# Tracing a nanobody interface, replacement by replacement

The target is a tetratricopeptide repeat protein from Gammaproteobacteria, or possibly one domain of it.

Target sequence: MDTIIKQAIELRKEAKYQESRDLLATLLDDEKYAAKAHLHIAWSYDNQGKEQQAIEHYVLSLSGVLSSVERFDALFGLASTYRSLGLYAEALSYFEQTK

Starting nanobody, numbered sequentially along the chain: QVQLQESGGGLVQAGGSLRLSCAAAGRTSSIDAVGWFRQAPGKEREFVGTMDLGIGLTYYADSVKGRFIISRDNAKNTVYLQMNSLKPEDTAVYYCAAAKRPSAFSDRYNYWGQGTQVTVSS

Backbone model:
Amino acid sequence: MDTIIKQAIELRKEAKYQESRDLLATLLDDEKYAAKAHLHIAWSYDNQGKEQQAIEHYVLSLSGVLSSVERFDALFGLASTYRSLGLYAEALSYFEQTK
Amino acid sequence: QVQLQESGGGLVQAGGSLRLSCAAAGRTSSIDAVGWFRQAPGKEREFVGTMDLGIGLTYYADSVKGRFIISRDNAKNTVYLQMNSLKPEDTAVYYCAAAKRPSAFSDRYNYWGQGTQVTVSS
């Protein structure tokens, strides 16, 4: 499972975003890794400038099991993505949750 | 397509201060965040702090919280790391990094500077 995540990270770094997301999708049925997979899918969409799709996956990741550092990254990433869309009230709400 | 250059490192006595700079050149419209990381000899690279460049909100590692401050000068495409109350354990090569979103995870950053040495003597 961690190997799949590492491979997906490398694919994202190579701008092979759909390949990265396809690999992460294989983890979505595993309760231990689904939230982490959604987080990485959100980051892939964010790198492409597909903010609405990124938001959907940030929200899905936050409904599952994340480490404290992963949860912080999900909240901060979600807030930053809302900011880039000009949705400042939503952005500030999620930034407050990082405290 | 973004080039990052750190500067401002050097030797300082414990309790002293330094300000590091991270100047960005190139297509800076593709980044919305800067992170600072450090690596001491024989240790893994460690997160220091990050800033969302849109609204300036920051997050710091516990080990530096209250002592280090990230700031920016958008006119110069430059981000700063003000390091106060320095300790010998702050000795490291400091790297700035840039990405679309702020993160504590180094693998989220697409662009990296070459690093600047900070040495804190007792």

All structures and binding outcomes here come from a prediction model, and none has been measured.

## 1. Position 55

The first mutant has methionine in place of Ile55, in the nanobody's CDR2 loop, and is predicted to bind better. Isoleucine rests against the target's Arg83. Methionine keeps that contact and also reaches the target's Leu92, probably because its longer, unbranched side chain can bend toward this nonpolar surface. Elsewhere, the binder's Arg108 gains a hydrogen bond to the target's Asn47. This mutant becomes the reference.

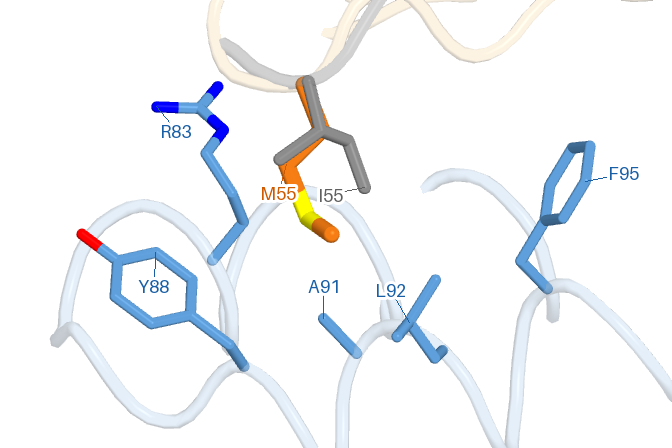
Methionine in place of Ile55 near the target's Arg83, Tyr88 and Leu92, with the old side chain gray, the new one orange and target residues blue. The close-ups each come from a single predicted structure, whose polar contacts are dashed; the text counts only contacts that most of the models share.

## 2. Positions 105 and 107

CDR3 receives asparagine in place of Phe105 and glutamate in place of Asp107, a combination predicted to be helpful. Phenylalanine lies against the target's Trp43, Val69, Glu70 and Asp73, whereas asparagine only grazes Trp43 and Asp73. Glutamate stays on the target's Ile9 and forms a salt bridge with Lys13, though it also nears the like-charged Glu10.

Taking a greasy ring away from acidic residues could help, as could lengthening the acid at 107, but the two effects cannot be separated. Both replacements join the reference.

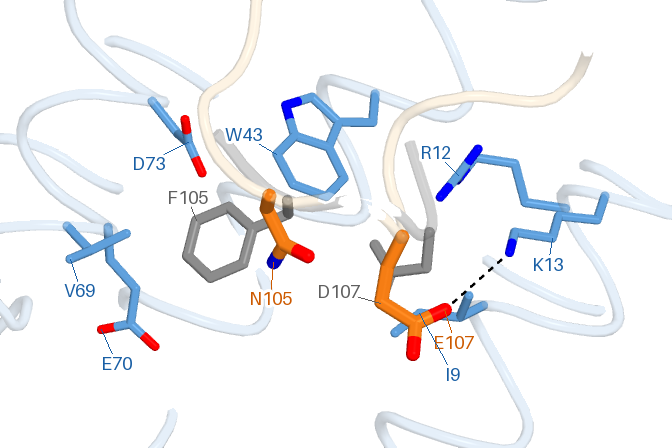
Asparagine in place of Phe105 and glutamate in place of Asp107, with the target's Ile9, Lys13, Trp43 and Asp73.

## 3. Position 101

With asparagine in place of Arg101 in CDR3, the nanobody is predicted to bind worse. The arginine lies along the target's Asp46, Ser80 and Thr81, forming a salt bridge with Asp46 and hydrogen bonds to Thr81 and Ser84. Asparagine finds hydrogen bonds of its own, to the target's Asp46, Tyr58 and Ser80, but being short and neutral it apparently cannot make up for what is lost. Arg101 stays.

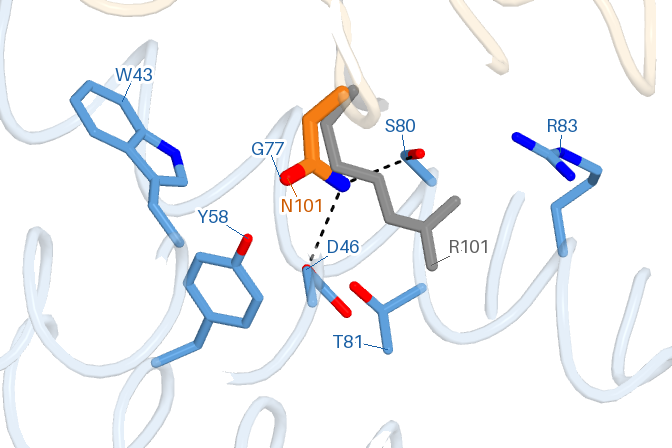
Asparagine in place of Arg101, beside the target's Asp46, Tyr58, Ser80 and Thr81.

## 4. Position 101

Lysine in place of Arg101 is predicted to be very harmful. It touches the same stretch of the target but makes neither the salt bridge to Asp46 nor the hydrogen bonds to Thr81 and Ser84, and its charge still sits close to the target's Arg83.

Positive charge alone seems insufficient. The site probably suits arginine's broad guanidinium group, which can donate hydrogen bonds in several directions. That may also be why neutral, hydrogen-bonding asparagine is predicted to suffer less. The reference is unchanged.

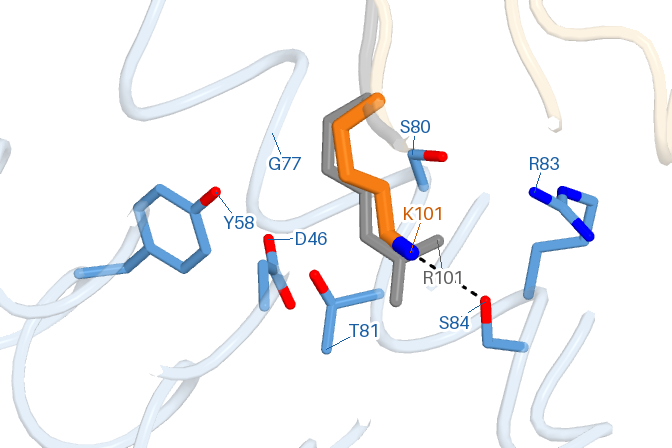
Lysine in place of Arg101, among the target's Asp46, Thr81, Arg83 and Ser84.

## 5. Position 54

A mutant with tyrosine in place of Gly54, in CDR2, is predicted to bind much worse. Glycine only brushes the target's Arg83, while tyrosine leans on Arg83 and Tyr88 and hydrogen-bonds to the latter. Its neighbors lose out, however: the binder's Asp52 leaves the target's Phe76, and Met55 leaves Tyr88. The loop may need glycine's small size or backbone freedom, and Gly54 is retained.

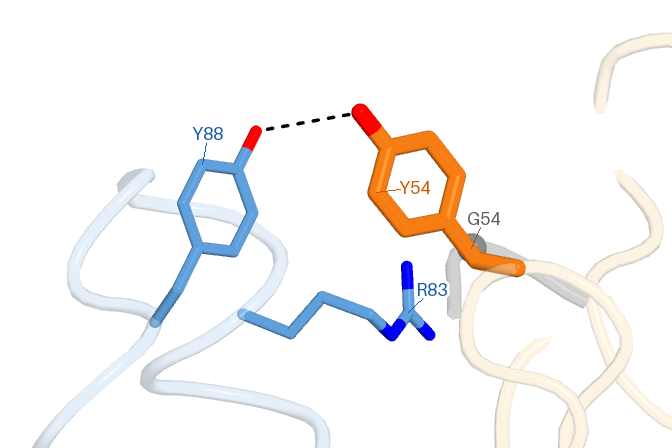
Tyrosine in place of Gly54, next to the target's Arg83 and Tyr88.

## 6. Position 107

Proline in place of Glu107 is predicted to do considerable harm. Contact with the target's Ile9 survives, but the salt bridge to Lys13 and the backbone hydrogen bond to Arg12 both disappear. Proline has no charge or backbone amide hydrogen, and its ring restricts the loop's shape, any of which could matter here. The reference keeps glutamate.

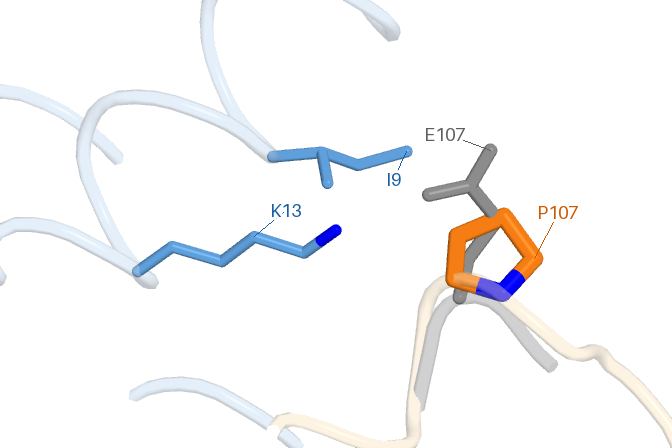
Proline in place of Glu107, with the target's Ile9 and Lys13.

## 7. Position 108

Tyrosine in place of Arg108, in CDR3, is predicted to be harmless, though no improvement. Arginine rests on the target's Trp43 and hydrogen-bonds to Asn47, with its charge near Arg12. Tyrosine keeps Trp43, loses the Asn47 bond, and meets Arg12 through side-chain contact and a backbone hydrogen bond.

The binder's Glu107 also loses its salt bridge to the target's Lys13, which suggests that this bridge is not essential. With no net gain, Arg108 stays.

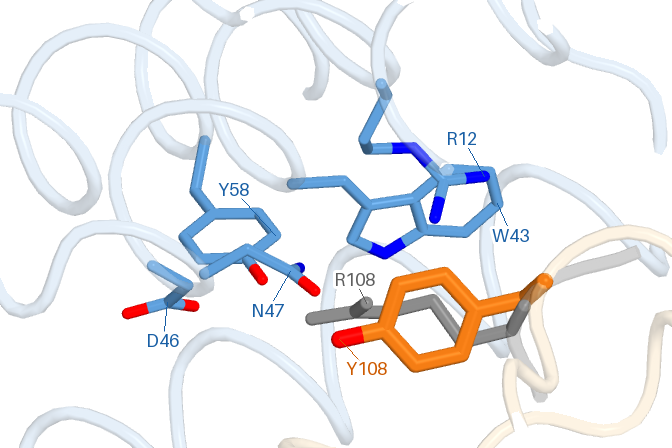
Tyrosine in place of Arg108, near the target's Arg12, Trp43 and Asn47.

## 8. Position 57

Putting tyrosine in place of Leu57, in CDR2, gives a mutant predicted to bind far worse. Leucine nestles against a hydrophobic patch formed by the target's Phe76, Leu92 and Phe95. Tyrosine holds on to Leu92 and Phe95 but misses Phe76, and the binder's Asp52 loses Phe76 too. A flat ring with a polar tip probably fits this patch less well than a compact aliphatic group. Leu57 remains.

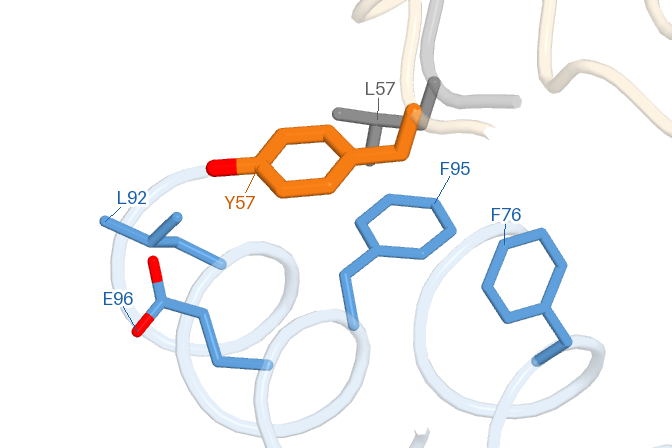
Tyrosine in place of Leu57, beside the target's Phe76, Leu92 and Phe95.

## 9. Positions 54 and 110

This mutant combines serine in place of Gly54 in CDR2 with leucine in place of Asn110 in CDR3, and is predicted to bind much worse. Both original residues make only glancing contact. Serine now hydrogen-bonds to the target's Arg83, and leucine settles against its Lys13.

Meanwhile, the binder's Asp52 loses the target's Phe76 and Ser80, and Met55 loses Tyr88. The resemblance to mutant 5 casts suspicion on position 54, but neither replacement is tested alone. Neither is kept.

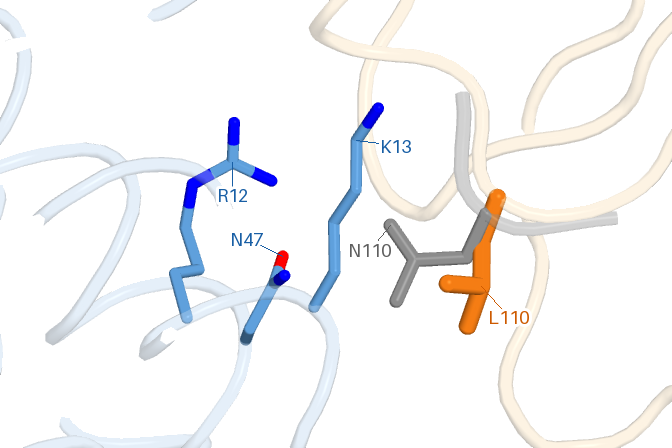
Leucine in place of Asn110, with the target's Arg12, Lys13 and Asn47.

## 10. Position 55

Tryptophan in place of Met55 is predicted to be harmful. It covers methionine's partners on the target, Arg83, Tyr88 and Leu92, and extends to Ala91 and Phe95. At the same time, the binder's Leu57 comes away from the target's Phe76 and Leu92, and Asp32 in CDR1 no longer lies against Arg83. The bulky ring seems to gain its surface at other residues' expense, so methionine stays.

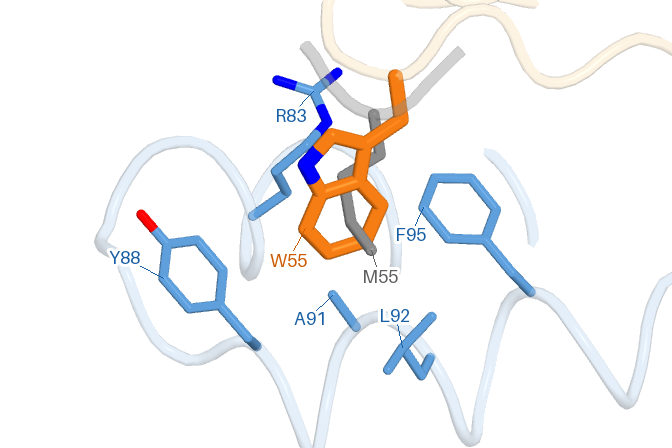
Tryptophan in place of Met55, against the target's Arg83, Tyr88, Ala91, Leu92 and Phe95.

## 11. Position 102

With alanine in place of Pro102 in CDR3, predicted binding is far worse. Proline touches the target's Phe76 and Ser80, while alanine reaches only Phe76. The binder's Asp52 also loses its hydrogen bond to Ser80, and Leu57 slips off the target's Leu92. Proline plausibly both fills this spot and stiffens the loop next to Arg101. It remains in the reference.

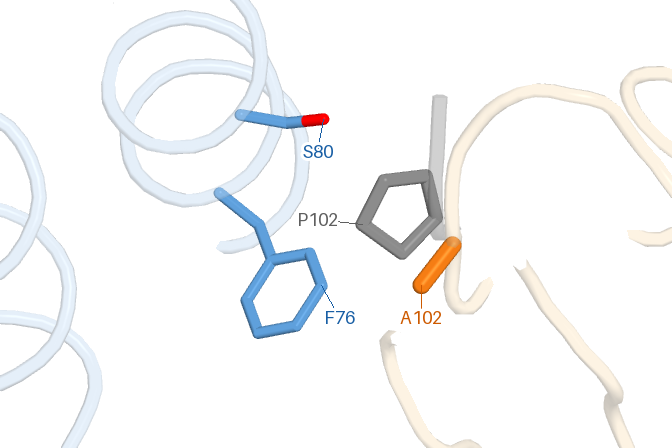
Alanine in place of Pro102, near the target's Phe76 and Ser80.

## 12. Position 103

Alanine in place of Ser103, in CDR3, is predicted to be helpful. Serine hydrogen-bonds to the target's Asp73, whereas alanine simply rests against it, and the binder's Asn105 gains a backbone hydrogen bond to the same aspartate. A hydroxyl must shed water to enter an interface, so serine's bond may have been worth little, and the loop may sit better without it. This mutant is the new reference.

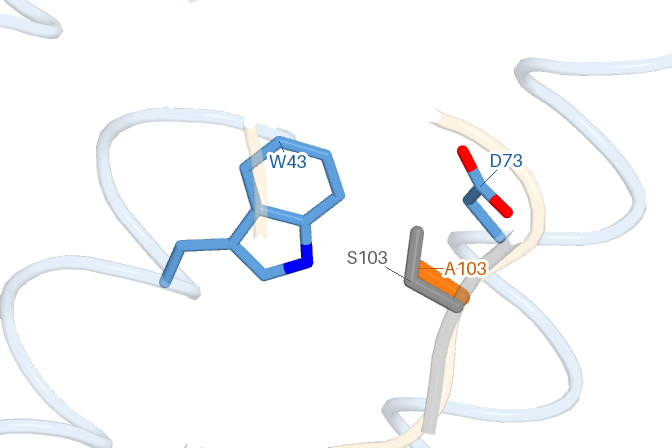
Alanine in place of Ser103, with the target's Trp43 and Asp73.

## 13. Position 108

Leucine in place of Arg108 is predicted to bind about as well as the reference. It gives up the hydrogen bond to the target's Asn47 and removes the positive charge near Arg12. It still lies on the target's Trp43, adds a backbone hydrogen bond to it, and touches Asp73. Arginine, tyrosine and leucine all meet Trp43, so that contact may matter more than the side chain supplying it. Arg108 is kept.

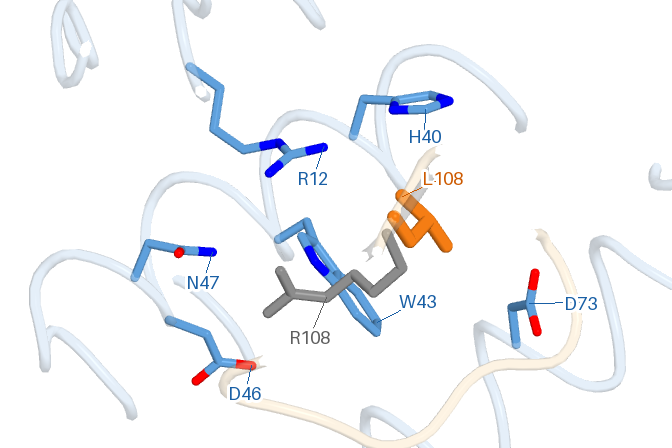
Leucine in place of Arg108, near the target's Arg12, Trp43, Asn47 and Asp73.

## 14. Positions 55 and 108

Tryptophan in place of Met55, together with phenylalanine in place of Arg108, is predicted to bind worse. Phenylalanine loses arginine's bond to the target's Asn47 but spreads over Leu39, His40, Trp43 and Asp73. Tryptophan again reaches the target's Ala91 and Phe95, and again the binder's Leu57 loses Phe76 and Leu92.

Since tryptophan alone is predicted to be harmful in mutant 10, it is the likelier cause, although phenylalanine's own effect is unknown. The reference stands.

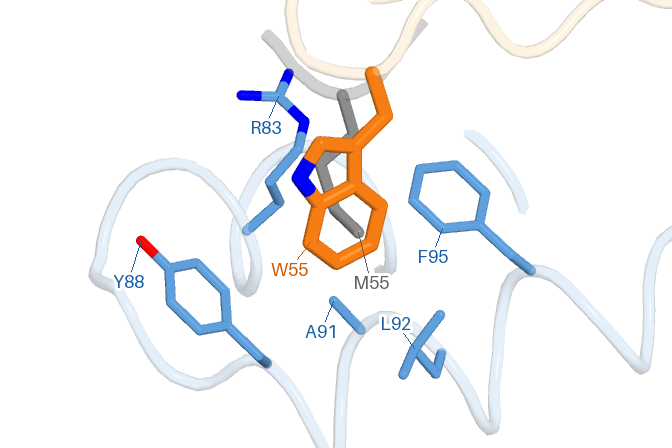
Tryptophan in place of Met55 in the double mutant, with the target's Arg83, Tyr88, Ala91, Leu92 and Phe95.

## 15. Position 109

Arginine in place of Tyr109, in CDR3, is predicted to be very harmful. Tyrosine only skims the target's Lys13, and arginine finds no stable partner as the whole nanobody adopts a different pose. So faint an original contact does not explain the result; the tyrosine may instead support the loop's shape. The replacement is dropped.

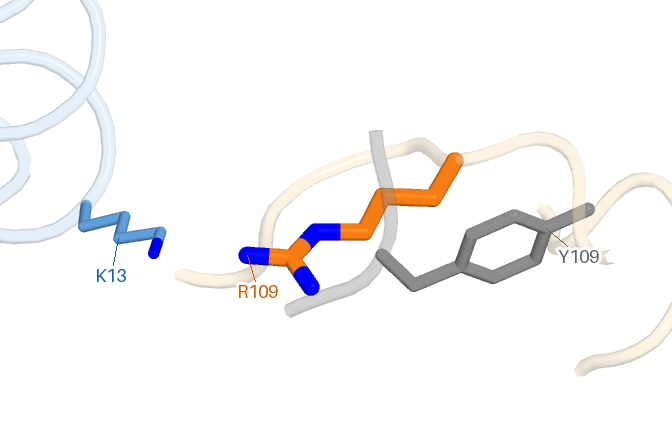
Arginine in place of Tyr109, shown with the target's Lys13.

## 16. Position 109

The mutant with proline in place of Tyr109 is predicted to bind far worse. The pose changes again, carrying position 109 from near the target's Lys13 to Val69 and Phe72. Those contacts belong to a different arrangement on the target. That two such unlike replacements both shift the pose fits a structural role for Tyr109, which stays.

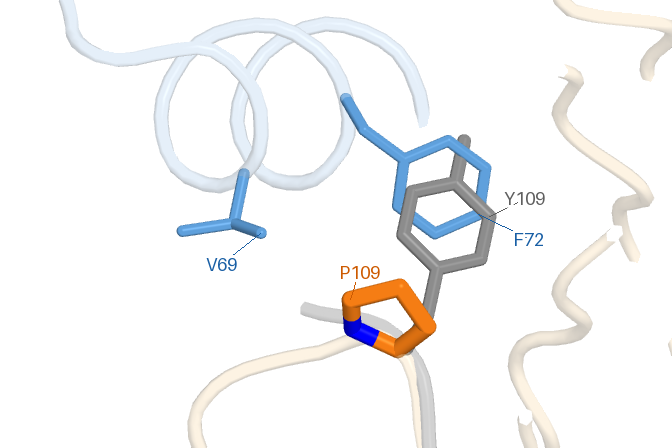
Proline in place of Tyr109 near the target's Val69 and Phe72, with the old binder laid onto the new pose.

## What the predictions favor

The best design is mutant 12, with methionine in place of Ile55, alanine in place of Ser103, asparagine in place of Phe105 and glutamate in place of Asp107. It is predicted to bind far better than the starting nanobody, and its interface is modelled with confidence.

Final sequence: QVQLQESGGGLVQAGGSLRLSCAAAGRTSSIDAVGWFRQAPGKEREFVGTMDLGMGLTYYADSVKGRFIISRDNAKNTVYLQMNSLKPEDTAVYYCAAAKRPAANSERYNYWGQGTQVTVSS

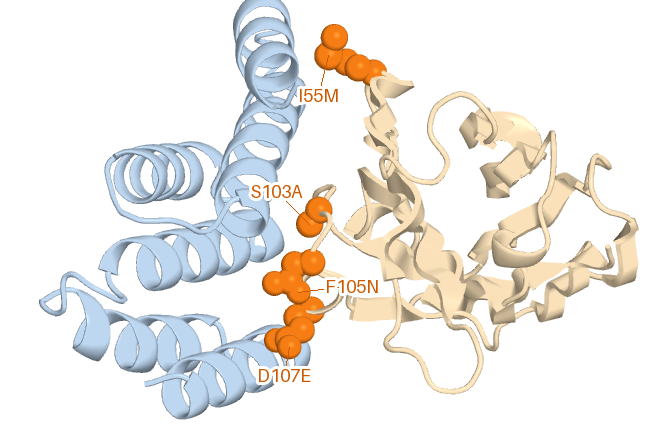
The final complex, with the target pale blue, the binder pale orange and side chains that differ from the start as orange spheres.

On the target's hydrophobic patch around Phe76, Tyr88, Leu92 and Phe95, the predictions favor moderately sized nonpolar side chains: the binder's Met55, Leu57 and Pro102. The target's Asp46 and Thr81 are best served by arginine at 101. The binder's Asp32 and Asp52, never varied here, form salt bridges with the target's Arg83.

Around the target's Asp73, the favored arrangement is a small alanine at 103, with backbone hydrogen bonds from the binder's Ala104 and Asn105. Asn105 and Glu107 are supported only as a pair, and Glu107 ends up holding the target's Ile9 and Arg12 without the Lys13 bridge. Position 108, over the target's Trp43, accepts arginine, tyrosine or leucine.

The predictions argue against large rings at 54, 55 and 57, lysine or asparagine at 101, alanine at 102 and proline at 107. They also favor leaving Gly54 and Tyr109 alone, however little these touch the target, and avoiding new contacts that displace a neighbor's.